# Replacements in an antibody Fv modelled against beta-L-arabinobiosidase

The target is beta-L-arabinobiosidase (HypBA2) from Bifidobacterium longum subsp. longum.

Target sequence: TNVDSASKSTTNVAKDADVTGTTYAEKDTNYPAKNAVDGKTVMESFWGTKGSENKTDTLNIKFKDGKQKIDDIRLYFYQSSSSQTISGYAEPANYKLEYQKDDGTWAPIADQVRTPNYAGANYNRIQFTPVETTTIRVTFTPQAGMAVGVKEIEAYNT

Starting Fv, numbered sequentially along each chain: VH: QVQLVQSGAEVKKPGASVKVSCKAFGYTFTGHGLHWVRQAPGQGLEWVGWINPNSGDTNYAQKFQGRVTMTRDTSISTAYMELSRLRSDDTAVYYCARVRWGYDAFDIWGQGTMVTVSS VL: DIQMTQSPSSVSASVGDRVTIACRASESISSYLNWYQQRPGKAPQLLIYAASRLQSGVPSRFSGSGSGTDFTLTINSLQPEDFATYYCQQSYYYPWTFGGGTKLEIK

Co-folded model of the target and the binder:
């Protein structure tokens, strides 16, 4: 796949990514990790961490077309206040964005500009100094007593 | 100039409560997490908890759960930490600190507020 | 809770020396390790964030390295104003926890 500037603003490279390595969703048959990369931001298509005993859970996103240049991530959270039948979900208290380096180790994504700065209730846009990587991961710390639901994560070269 | 300015020193008896203020200058108060860290005399640093100044949501270290309350007044860009049922081992300097998002580091600290608990 | 073990607890060194301070986490914290300097009677100040990134305004003689569980702060040419206590701190898991500190004394 060509990663030049001509394809930047229109291609979500996270769509249909390999989510193997996601810490909880492999165990939850109701809200699996693939829902976070299926291109849908509707309420009931989300990766959910309800029932997890982990202090944090990590969504792992390996791009299906290999190494990509990205500078723009969009995160969409599920909130239970938007549904009478699905309880216990709120935006995370914190989220950490990392990319995988060529040597297989992980680094925080540099120079992040977050809109909003805190984890916003629904839509979050994170712009950063471009990285070239095959894989990103996002680690979520839930609010006390709550679980995290991710409706979608998107990645762009803008 | 970005800074956090805290209220003055307090002397309290065991069983009382104390409320420390932390006023933010030079940045958008509601856009950054605000944490509280304490340091007993001659000791290291201990995290107390944090508040999201936009939503008012809080997270406390389990050690302080039930005794600490963190609040804020967004109209005056001020955060508060109230610690109740004080004991002598609560004697410490209490700092407020702003979090640098993305890396989660304390990039701005208040000057500290000494709270002394003695009979 | 993540235990942060810092060594040595104190060190005496001369102006111009290279000083190395170690910090070890009880489990992996990726690169979410910060270093602070605290001069006597003052609030801590951020030196290094994300294990190796230098905070704006901090002299280049300070550097950090490591990932996972083992981290190092290095001061390459010790200056008189570097006399202080240094703390490492992890921000990967709540509660955020600090190392026990390293007091640097100038000979």
């Amino acid at each position: 796949t060509n990663v030049d500037s001509a394809s930047k603003s229109t291609t979500n490279v996270a769509k249909d990514a390999d989510v193997t390595g996601t810490t909880y969703a492999e165990k939850d048959t109701n809200y699996p990790a693939k829902n976070a990369v299926d291109g849908k931001t509707v309420m009931e298509s989300f990766w959910g961490t309800k029932g997890s005993e982990n202090k944090t859970d990590t969504l792992n996103i390996k791009f299906k077309d290999g190494k990509q240049k990205i500078d723009d991530i969009r995160l969409y959270f599920y909130q239970s206040s938007s549904s009478q039948t699905i309880s216990g979900y709120a935006e995370p208290a914190n989220y950490k964005l990392e990319y995988q380096k060529d040597d297989g180790t992980w680094a925080p994504i540099a120079d992040q500009v977050r809109t909003p700065n805190y984890a916003g209730a629904n839509y979050n846009r994170i712009q950063f100094t471009p990285v070239e990587t095959t894989t990103i991961r996002v680690t979520f710390t839930p609010q006390a007593g709550m679980a995290v639901g991710v409706k979608e994560i998107e990645a762009y070269n803008t | 100039q970005v800074q956090l300015v805290q209220s003055g020193a307090e002397v309290k008896k065991p069983g009382a409560s104390v409320k420390v203020s932390c006023k933010a200058f030079g940045y958008t108060f509601t856009g950054h997490g605000l944490h509280w860290v304490r340091q007993a005399p001659g000791q290291g640093l201990e995290w107390v908890g944090w508040i999201n100044p936009n939503s008012g949501d809080t997270n406390y270290a389990q050690k302080f759960q039930g005794r600490v309350t963190m609040t804020r007044d967004t109209s005056i860009s001020t955060a508060y930490m109230e610690l109740s049922r004080l004991r002598s081992d609560d004697t410490a300097v209490y700092y407020c600190a702003r979090v640098r998002w993305g890396y989660d580091a304390f990039d701005i600290w208040g000057q500290g507020t000494m709270v002394t608990v003695s009979s | 809770d993540i235990q942060m073990t810092q060594s040595p607890s104190s060190v005496s060194a001369s102006v111009g020396d290279r000083v190395t301070i170690a910090c070890r986490a009880s489990e992996s914290i990726s690169s979410y390790l910060n270093w602070y300097q605290q001069r006597p009677g003052k609030a801590p100040q951020l030196l290094i964030y994300a294990a190796s990134r230098l905070q704006s305004g901090v002299p280049s003689r300070f550097s950090g390295s490591g990932s996972g569980t083992d981290f190092t702060l290095t001061i390459n040419s010790l200056q008189p104003e570097d006399f202080a206590t240094y703390y490492c701190q992890q921000s990967y898991y709540y509660p955020w926890t600090f190392g026990g500190g390293t007091k640097l004394e100038i000979k």

Every structure and binding outcome described here is a computational prediction, not a measurement.

1. The predicted outcome of heavy-chain W101H with light-chain Y92W is a large loss in target engagement relative to the starting design, which serves as the parent. In the parent, heavy-chain Trp101 in CDR-H3 lies against target Arg114, Asn117 and Tyr118, and light-chain Tyr92 in CDR-L3 rests on target Lys96. The variant cannot be placed reliably on the target, so its contacts offer no explanation, and neither replacement can be blamed alone. Both are discarded.

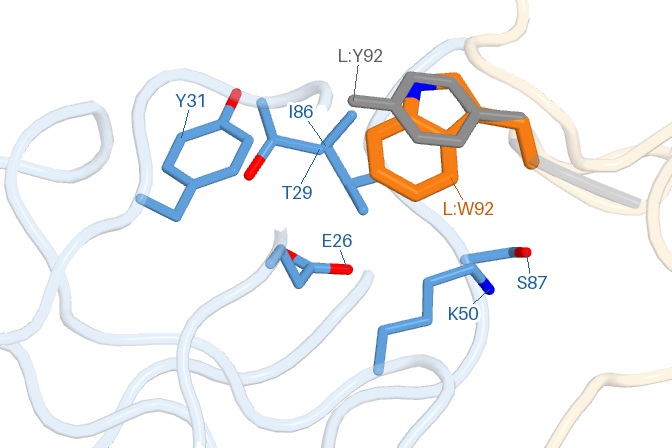
Light-chain Y92W, with the parent overlaid on the variant's pose, showing the old side chain in gray, the new one in orange and target residues, including Tyr31, Lys50 and Ile86, in blue. These views use one predicted model apiece and draw its polar contacts as dashes; the text follows the consensus of the predictions, so the two can differ.

2. After heavy-chain G33A and N54Y and light-chain Y92W, the binder is expected to show about the same affinity as the parent. Heavy-chain Ala33 in CDR-H1 gains a backbone hydrogen bond to target Tyr118, and Tyr54 in CDR-H2 leans on that residue as Asn54 does in the parent. Light-chain Trp92 keeps the contact with target Lys96 and extends to Thr139, but light-chain Tyr94 leaves target Thr141. The gains and the loss may offset each other, and the parent is kept.

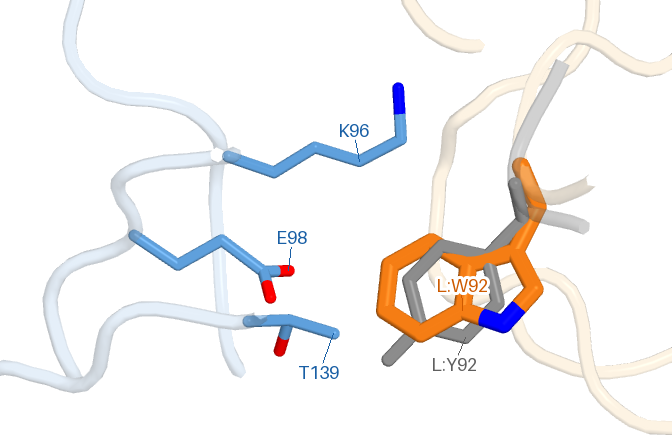
Light-chain Y92W beside target Lys96, Glu98 and Thr139.

3. Owing to light-chain Y92W, Y93T and W96Y, all in CDR-L3, the modelled complex strengthens greatly. Where light-chain Tyr92 meets only target Lys96, the broader Trp92 covers the target strand residues Lys96, Glu98 and Thr139 and adds a backbone hydrogen bond to Lys96. An indole ring suits the aliphatic stems of such side chains. Light-chain Thr93 largely gives up the tyrosine's packing against target Lys55 and Thr56, while light-chain Tyr96 brushes target Asn94 and Lys96 from a position that had no steady contact. The unchanged light-chain Tyr94 gains a hydrogen bond to target Asn94. Because Y92W also appears in variants 1 and 2, the gain probably depends on the smaller residues at light-chain 93 or 96, which may let the loop settle. This variant becomes the parent.

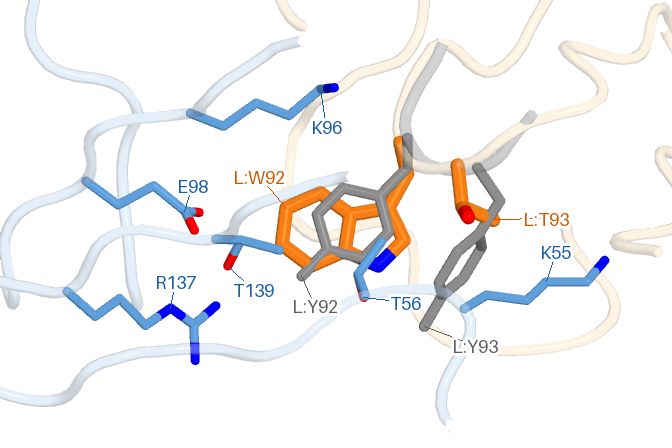
Light-chain Y92W and Y93T with target Lys55, Thr56, Lys96, Glu98 and Thr139.

4. The computed outcome of heavy-chain D57T and W101N with light-chain Y94T is a slight loss in engagement. Heavy-chain Thr57 in CDR-H2 removes a negative charge close to target Glu91 but lacks the aspartate's hydrogen bond to target Gln143. Heavy-chain Asn101 only grazes target Asn117 and Tyr118, against which the tryptophan packs. Light-chain Thr94 keeps a backbone hydrogen bond to target Lys55 but loses target Asn94 and Thr141. Target Tyr118 exchanges its hydrogen bond with heavy-chain Asn54 for contacts with heavy-chain His32, Gly33 and Pro53, which may cushion the removal of the aromatic rings. The parent stands.

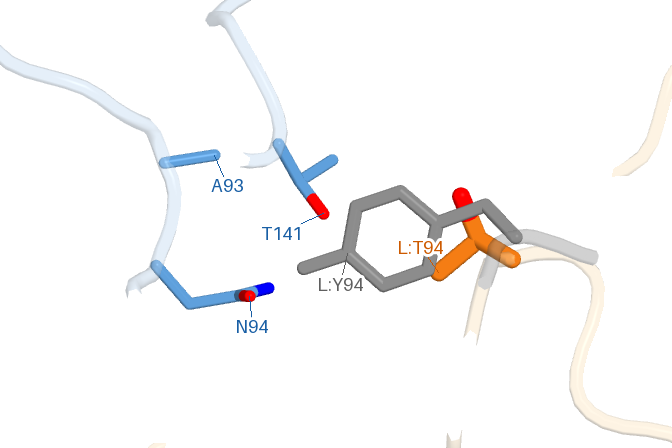
Light-chain Y94T near target Ala93, Asn94 and Thr141.

5. After heavy-chain D57N and light-chain T93Y and Y96W, the binder is predicted to lose affinity relative to the parent. Heavy-chain Asn57 keeps the hydrogen bond to target Gln143 without the charge. The restored light-chain Tyr93 bonds to target Lys55, whereas light-chain Trp96 has no steady partner. Although heavy-chain Asp104 gains a hydrogen bond to target Asn94, light-chain Trp92 and Tyr94 lose theirs to target Lys96 and Asn94. These are the bonds gained in variant 3, which suggests that light-chain Thr93 and Tyr96 help by positioning their neighbors. The replacements are dropped.

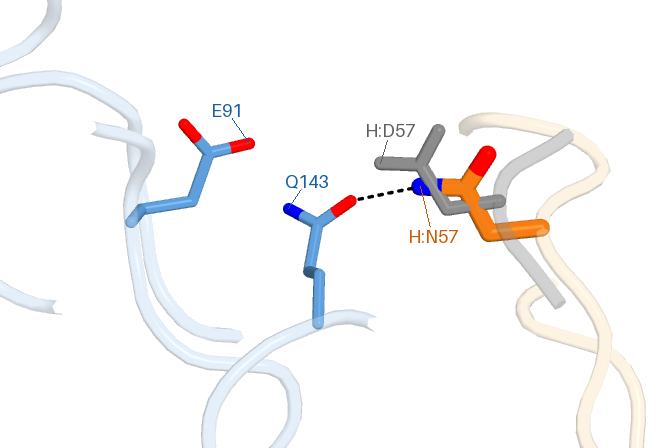
Heavy-chain D57N with target Glu91 and Gln143.

6. With heavy-chain G33A, D57N and V99L, the modelled complex weakens slightly. Heavy-chain positions 33 and 99 make no steady target contact before or after, and Asn57 again holds target Gln143. Target Asn94 gains hydrogen bonds from heavy-chain Asp104 and light-chain Tyr96, but heavy-chain Tyr103 loses its bond to the backbone of target Ile109. Leucine may shift CDR-H3 from its base, though its effect is not isolated. The parent is unchanged.

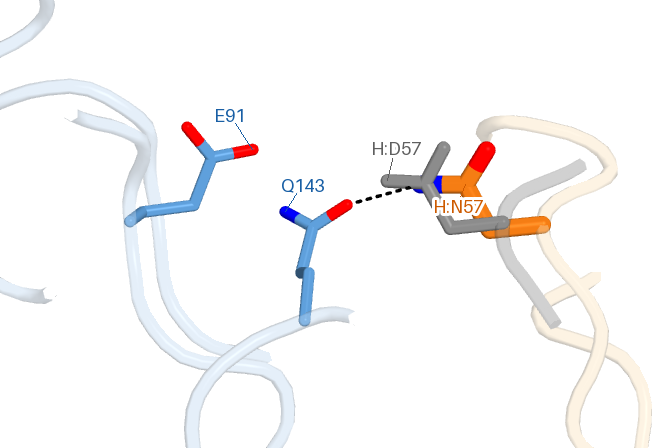
Heavy-chain D57N in this variant, beside target Glu91 and Gln143.

7. For heavy-chain W101V with light-chain S30M and T93D, the predicted outcome is a large loss in engagement. No dependable binding geometry emerges, so any explanation rests on the parent's contacts. Valine lacks the ring that heavy-chain Trp101 sets against target Asn117 and Tyr118, and methionine cannot reproduce the hydrogen bond from light-chain Ser30 in CDR-L1 to target Glu98. Aspartate adds a charge where light-chain Thr93 skims target Lys55 and Thr56. Any of these could contribute, and none is kept.

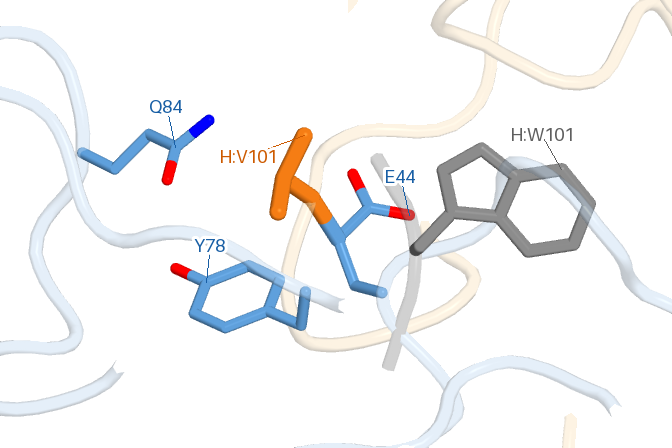
Heavy-chain W101V, with the parent overlaid on the variant's pose, near target Glu44, Tyr78 and Gln84.

8. After heavy-chain G33A, D57N, N59I and R100Y, the binder is expected to show a slight gain in affinity. Heavy-chain Asn57 retains the bond to target Gln143 while removing the like charge near target Glu91. Heavy-chain Ile59 faintly contacts target Ala93, one of several residues the asparagine brushes, and heavy-chain positions 33 and 100 remain without steady contacts. Variant 6 shares G33A and D57N, so the difference lies with N59I, R100Y or the retention of Val99, and the contacts do not say which. This variant becomes the parent.

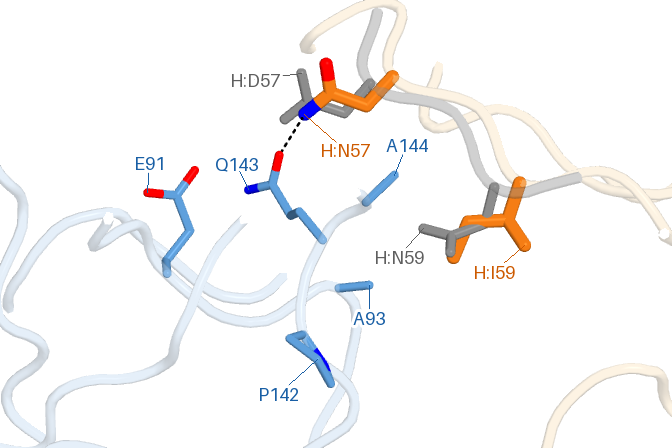
Heavy-chain D57N and N59I with target Glu91, Ala93, Pro142, Gln143 and Ala144.

9. With heavy-chain A33S, I59N and W101Y, the complex is predicted to hold about as well as before. Heavy-chain Tyr101 lies against target Asn117 and Tyr118, whereas the tryptophan in this parent meets only Asn117. Heavy-chain Ser33 has no steady contact, Asn59 stays marginal, and light-chain Trp92 loses its packing with target Glu98. A different aromatic ring thus appears tolerable at heavy-chain 101 in this setting, but the parent is retained.

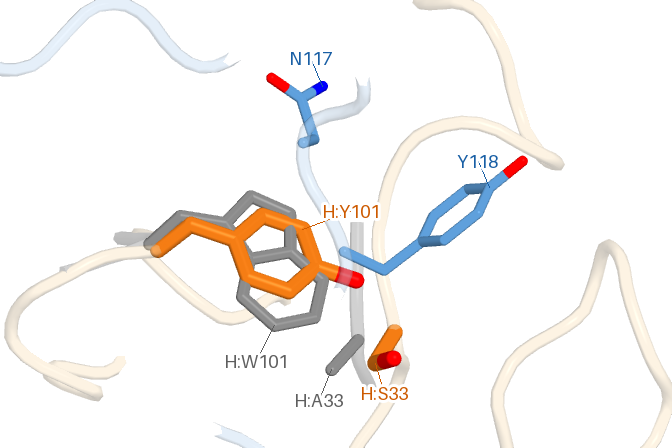
Heavy-chain W101Y and A33S beside target Asn117 and Tyr118.

10. The computed outcome of heavy-chain Y100W, W101H and G102A, all in CDR-H3, is a slight improvement in engagement. The methyl group of heavy-chain Ala102 packs against target Gln112, which glycine only grazes, and Trp100 now just reaches the same residue. Heavy-chain His101 contacts target Tyr118 as well as Asn117. Hydrogen bonds form from heavy-chain His32 to target Asn117 and from heavy-chain Tyr103 to the backbone of target Gln112, while light-chain Ala50 meets target Pro108. W101H is also part of variant 1, so its value probably depends on the accompanying residues. All three replacements pass into the new parent.

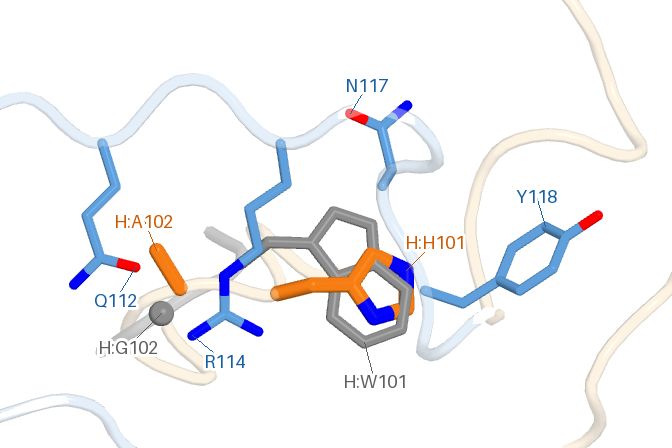
Heavy-chain W101H and G102A with target Gln112, Arg114, Asn117 and Tyr118.

11. After heavy-chain W100N and light-chain S30N and Y96L, the binder shows a loss in predicted affinity. Light-chain Asn30 lacks the serine's hydrogen bond to target Glu98, and light-chain Leu96 loses the tyrosine's faint contact with target Asn94 and Lys96. Heavy-chain Asn100 gains a hydrogen bond to target Asn117, but the surrounding contacts rearrange, and heavy-chain His32 and Asn54 lose their bonds to target Asn117 and Tyr118. The new contacts apparently do not repay those lost, and the parent is kept.

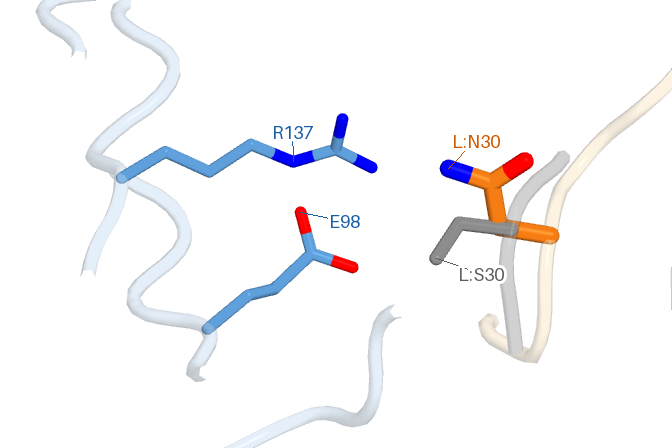
Light-chain S30N near target Glu98 and Arg137.

12. Owing to heavy-chain I59N and H101N, the modelled complex weakens greatly. Heavy-chain position 59 remains peripheral, but Asn101 keeps none of the histidine's packing against target Asn117 and Tyr118. Light-chain Ala50 also leaves target Pro108, and a new salt bridge from light-chain Asp1 to target Lys55 does not compensate. Asparagine can mimic some hydrogen bonds of histidine but not its ring surface, which is probably what this site needs. The variant is set aside.

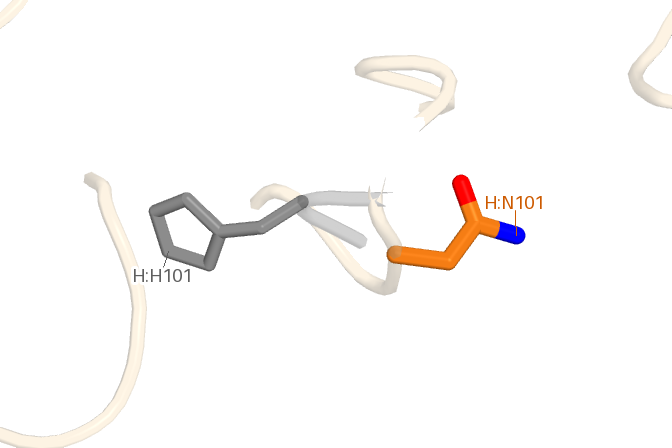
Heavy-chain H101N, with the parent overlaid on the variant's pose and no target residue near enough to be drawn.

13. The predicted outcome of heavy-chain I59N and H101Y is a loss in engagement. Heavy-chain Tyr101 preserves the packing against target Asn117 and Tyr118, and Asn59 remains marginal. However, heavy-chain His32 loses its bond to target Asn117, and light-chain Ala50 again leaves target Pro108. This variant differs from variant 12 only at heavy-chain 101, so its milder loss supports a preference for a ring over a small amide. The parent stays.

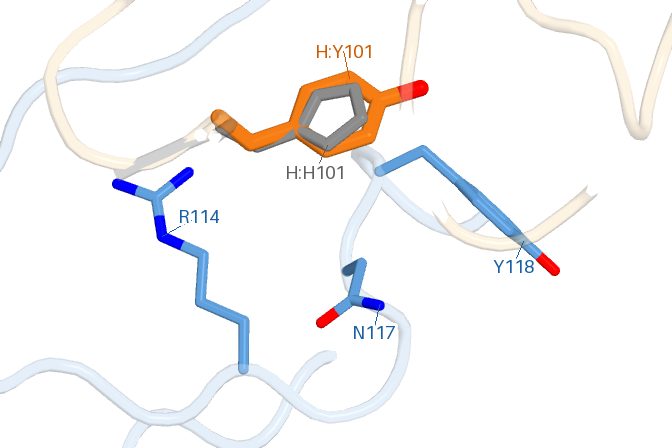
Heavy-chain H101Y beside target Arg114, Asn117 and Tyr118.

14. After heavy-chain I59N, V99I and H101Y, the binder is expected to show rough parity in affinity with the parent. Heavy-chain Asn59 and Ile99 make no steady target contact. Heavy-chain Tyr101 keeps target Asn117 and Tyr118 and adds packing and a backbone hydrogen bond with target Asn94, which now bonds to heavy-chain Asp104 instead of light-chain Tyr94. Light-chain Asp1 pairs with target Lys55, while heavy-chain Tyr103 loses its bond to target Gln112 and light-chain Ala50 leaves target Pro108. Only V99I separates this variant from variant 13, so it accounts for the recovery, presumably by repositioning CDR-H3. The parent is retained.

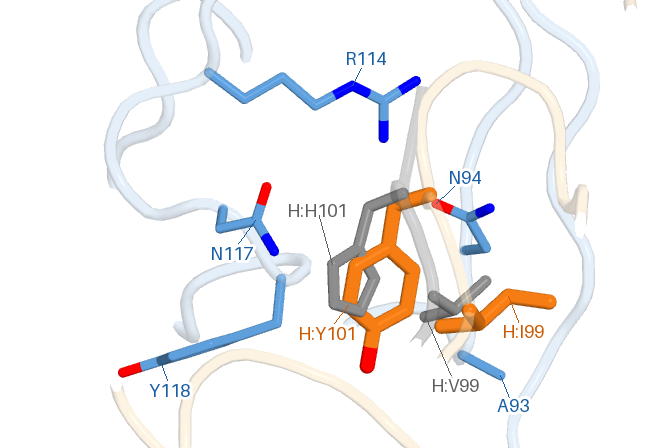
Heavy-chain H101Y and V99I with target Ala93, Asn94, Arg114, Asn117 and Tyr118.

The best design overall is variant 10, which is predicted to bind far better than the starting Fv. It carries heavy-chain G33A, D57N, N59I, R100W, W101H and G102A, and light-chain Y92W, Y93T and W96Y.

Final sequence: VH: QVQLVQSGAEVKKPGASVKVSCKAFGYTFTGHALHWVRQAPGQGLEWVGWINPNSGNTIYAQKFQGRVTMTRDTSISTAYMELSRLRSDDTAVYYCARVWHAYDAFDIWGQGTMVTVSS VL: DIQMTQSPSSVSASVGDRVTIACRASESISSYLNWYQQRPGKAPQLLIYAASRLQSGVPSRFSGSGSGTDFTLTINSLQPEDFATYYCQQSWTYPYTFGGGTKLEIK

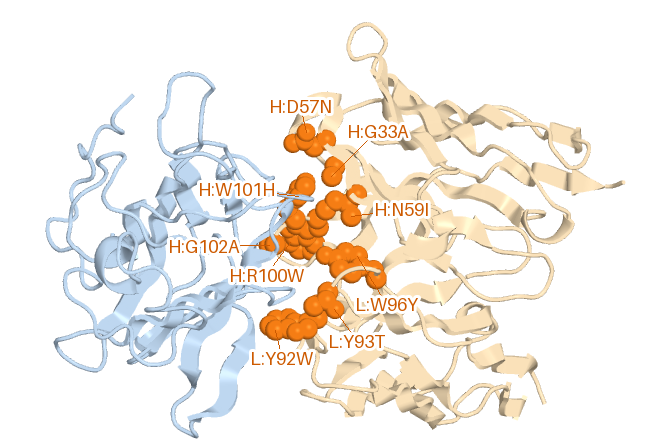
The whole final complex, with the target in pale blue, the binder in pale orange and side chains that differ from the start as orange spheres.

On the target strands around Asn94, Lys96 and Glu98, the predictions favor aromatic light-chain residues at Tyr32, Trp92 and Tyr94, supported by Thr93 and Tyr96. This CDR-L3 combination brings the largest predicted gain. The same surface is served by a small hydroxyl at light-chain 30 for target Glu98 and by heavy-chain Asp104, which forms a salt bridge with target Lys96.

Along the target stretch from Ile109 to Tyr118, the predictions favor heavy-chain Tyr103 bonding to the backbone and heavy-chain His32 and Asn54 bonding to target Asn117 and Tyr118. Heavy-chain 101 does best with a ring, particularly histidine flanked by Trp100 and Ala102. A neutral amide at heavy-chain 57 fits near target Glu91 and Gln143, although its own benefit is not isolated. The predictions disfavor asparagine at heavy-chain 101 and, with less certainty because the replacements come in groups, valine there, replacing light-chain Ser30 or Tyr94, and restoring light-chain Tyr93 together with Trp96.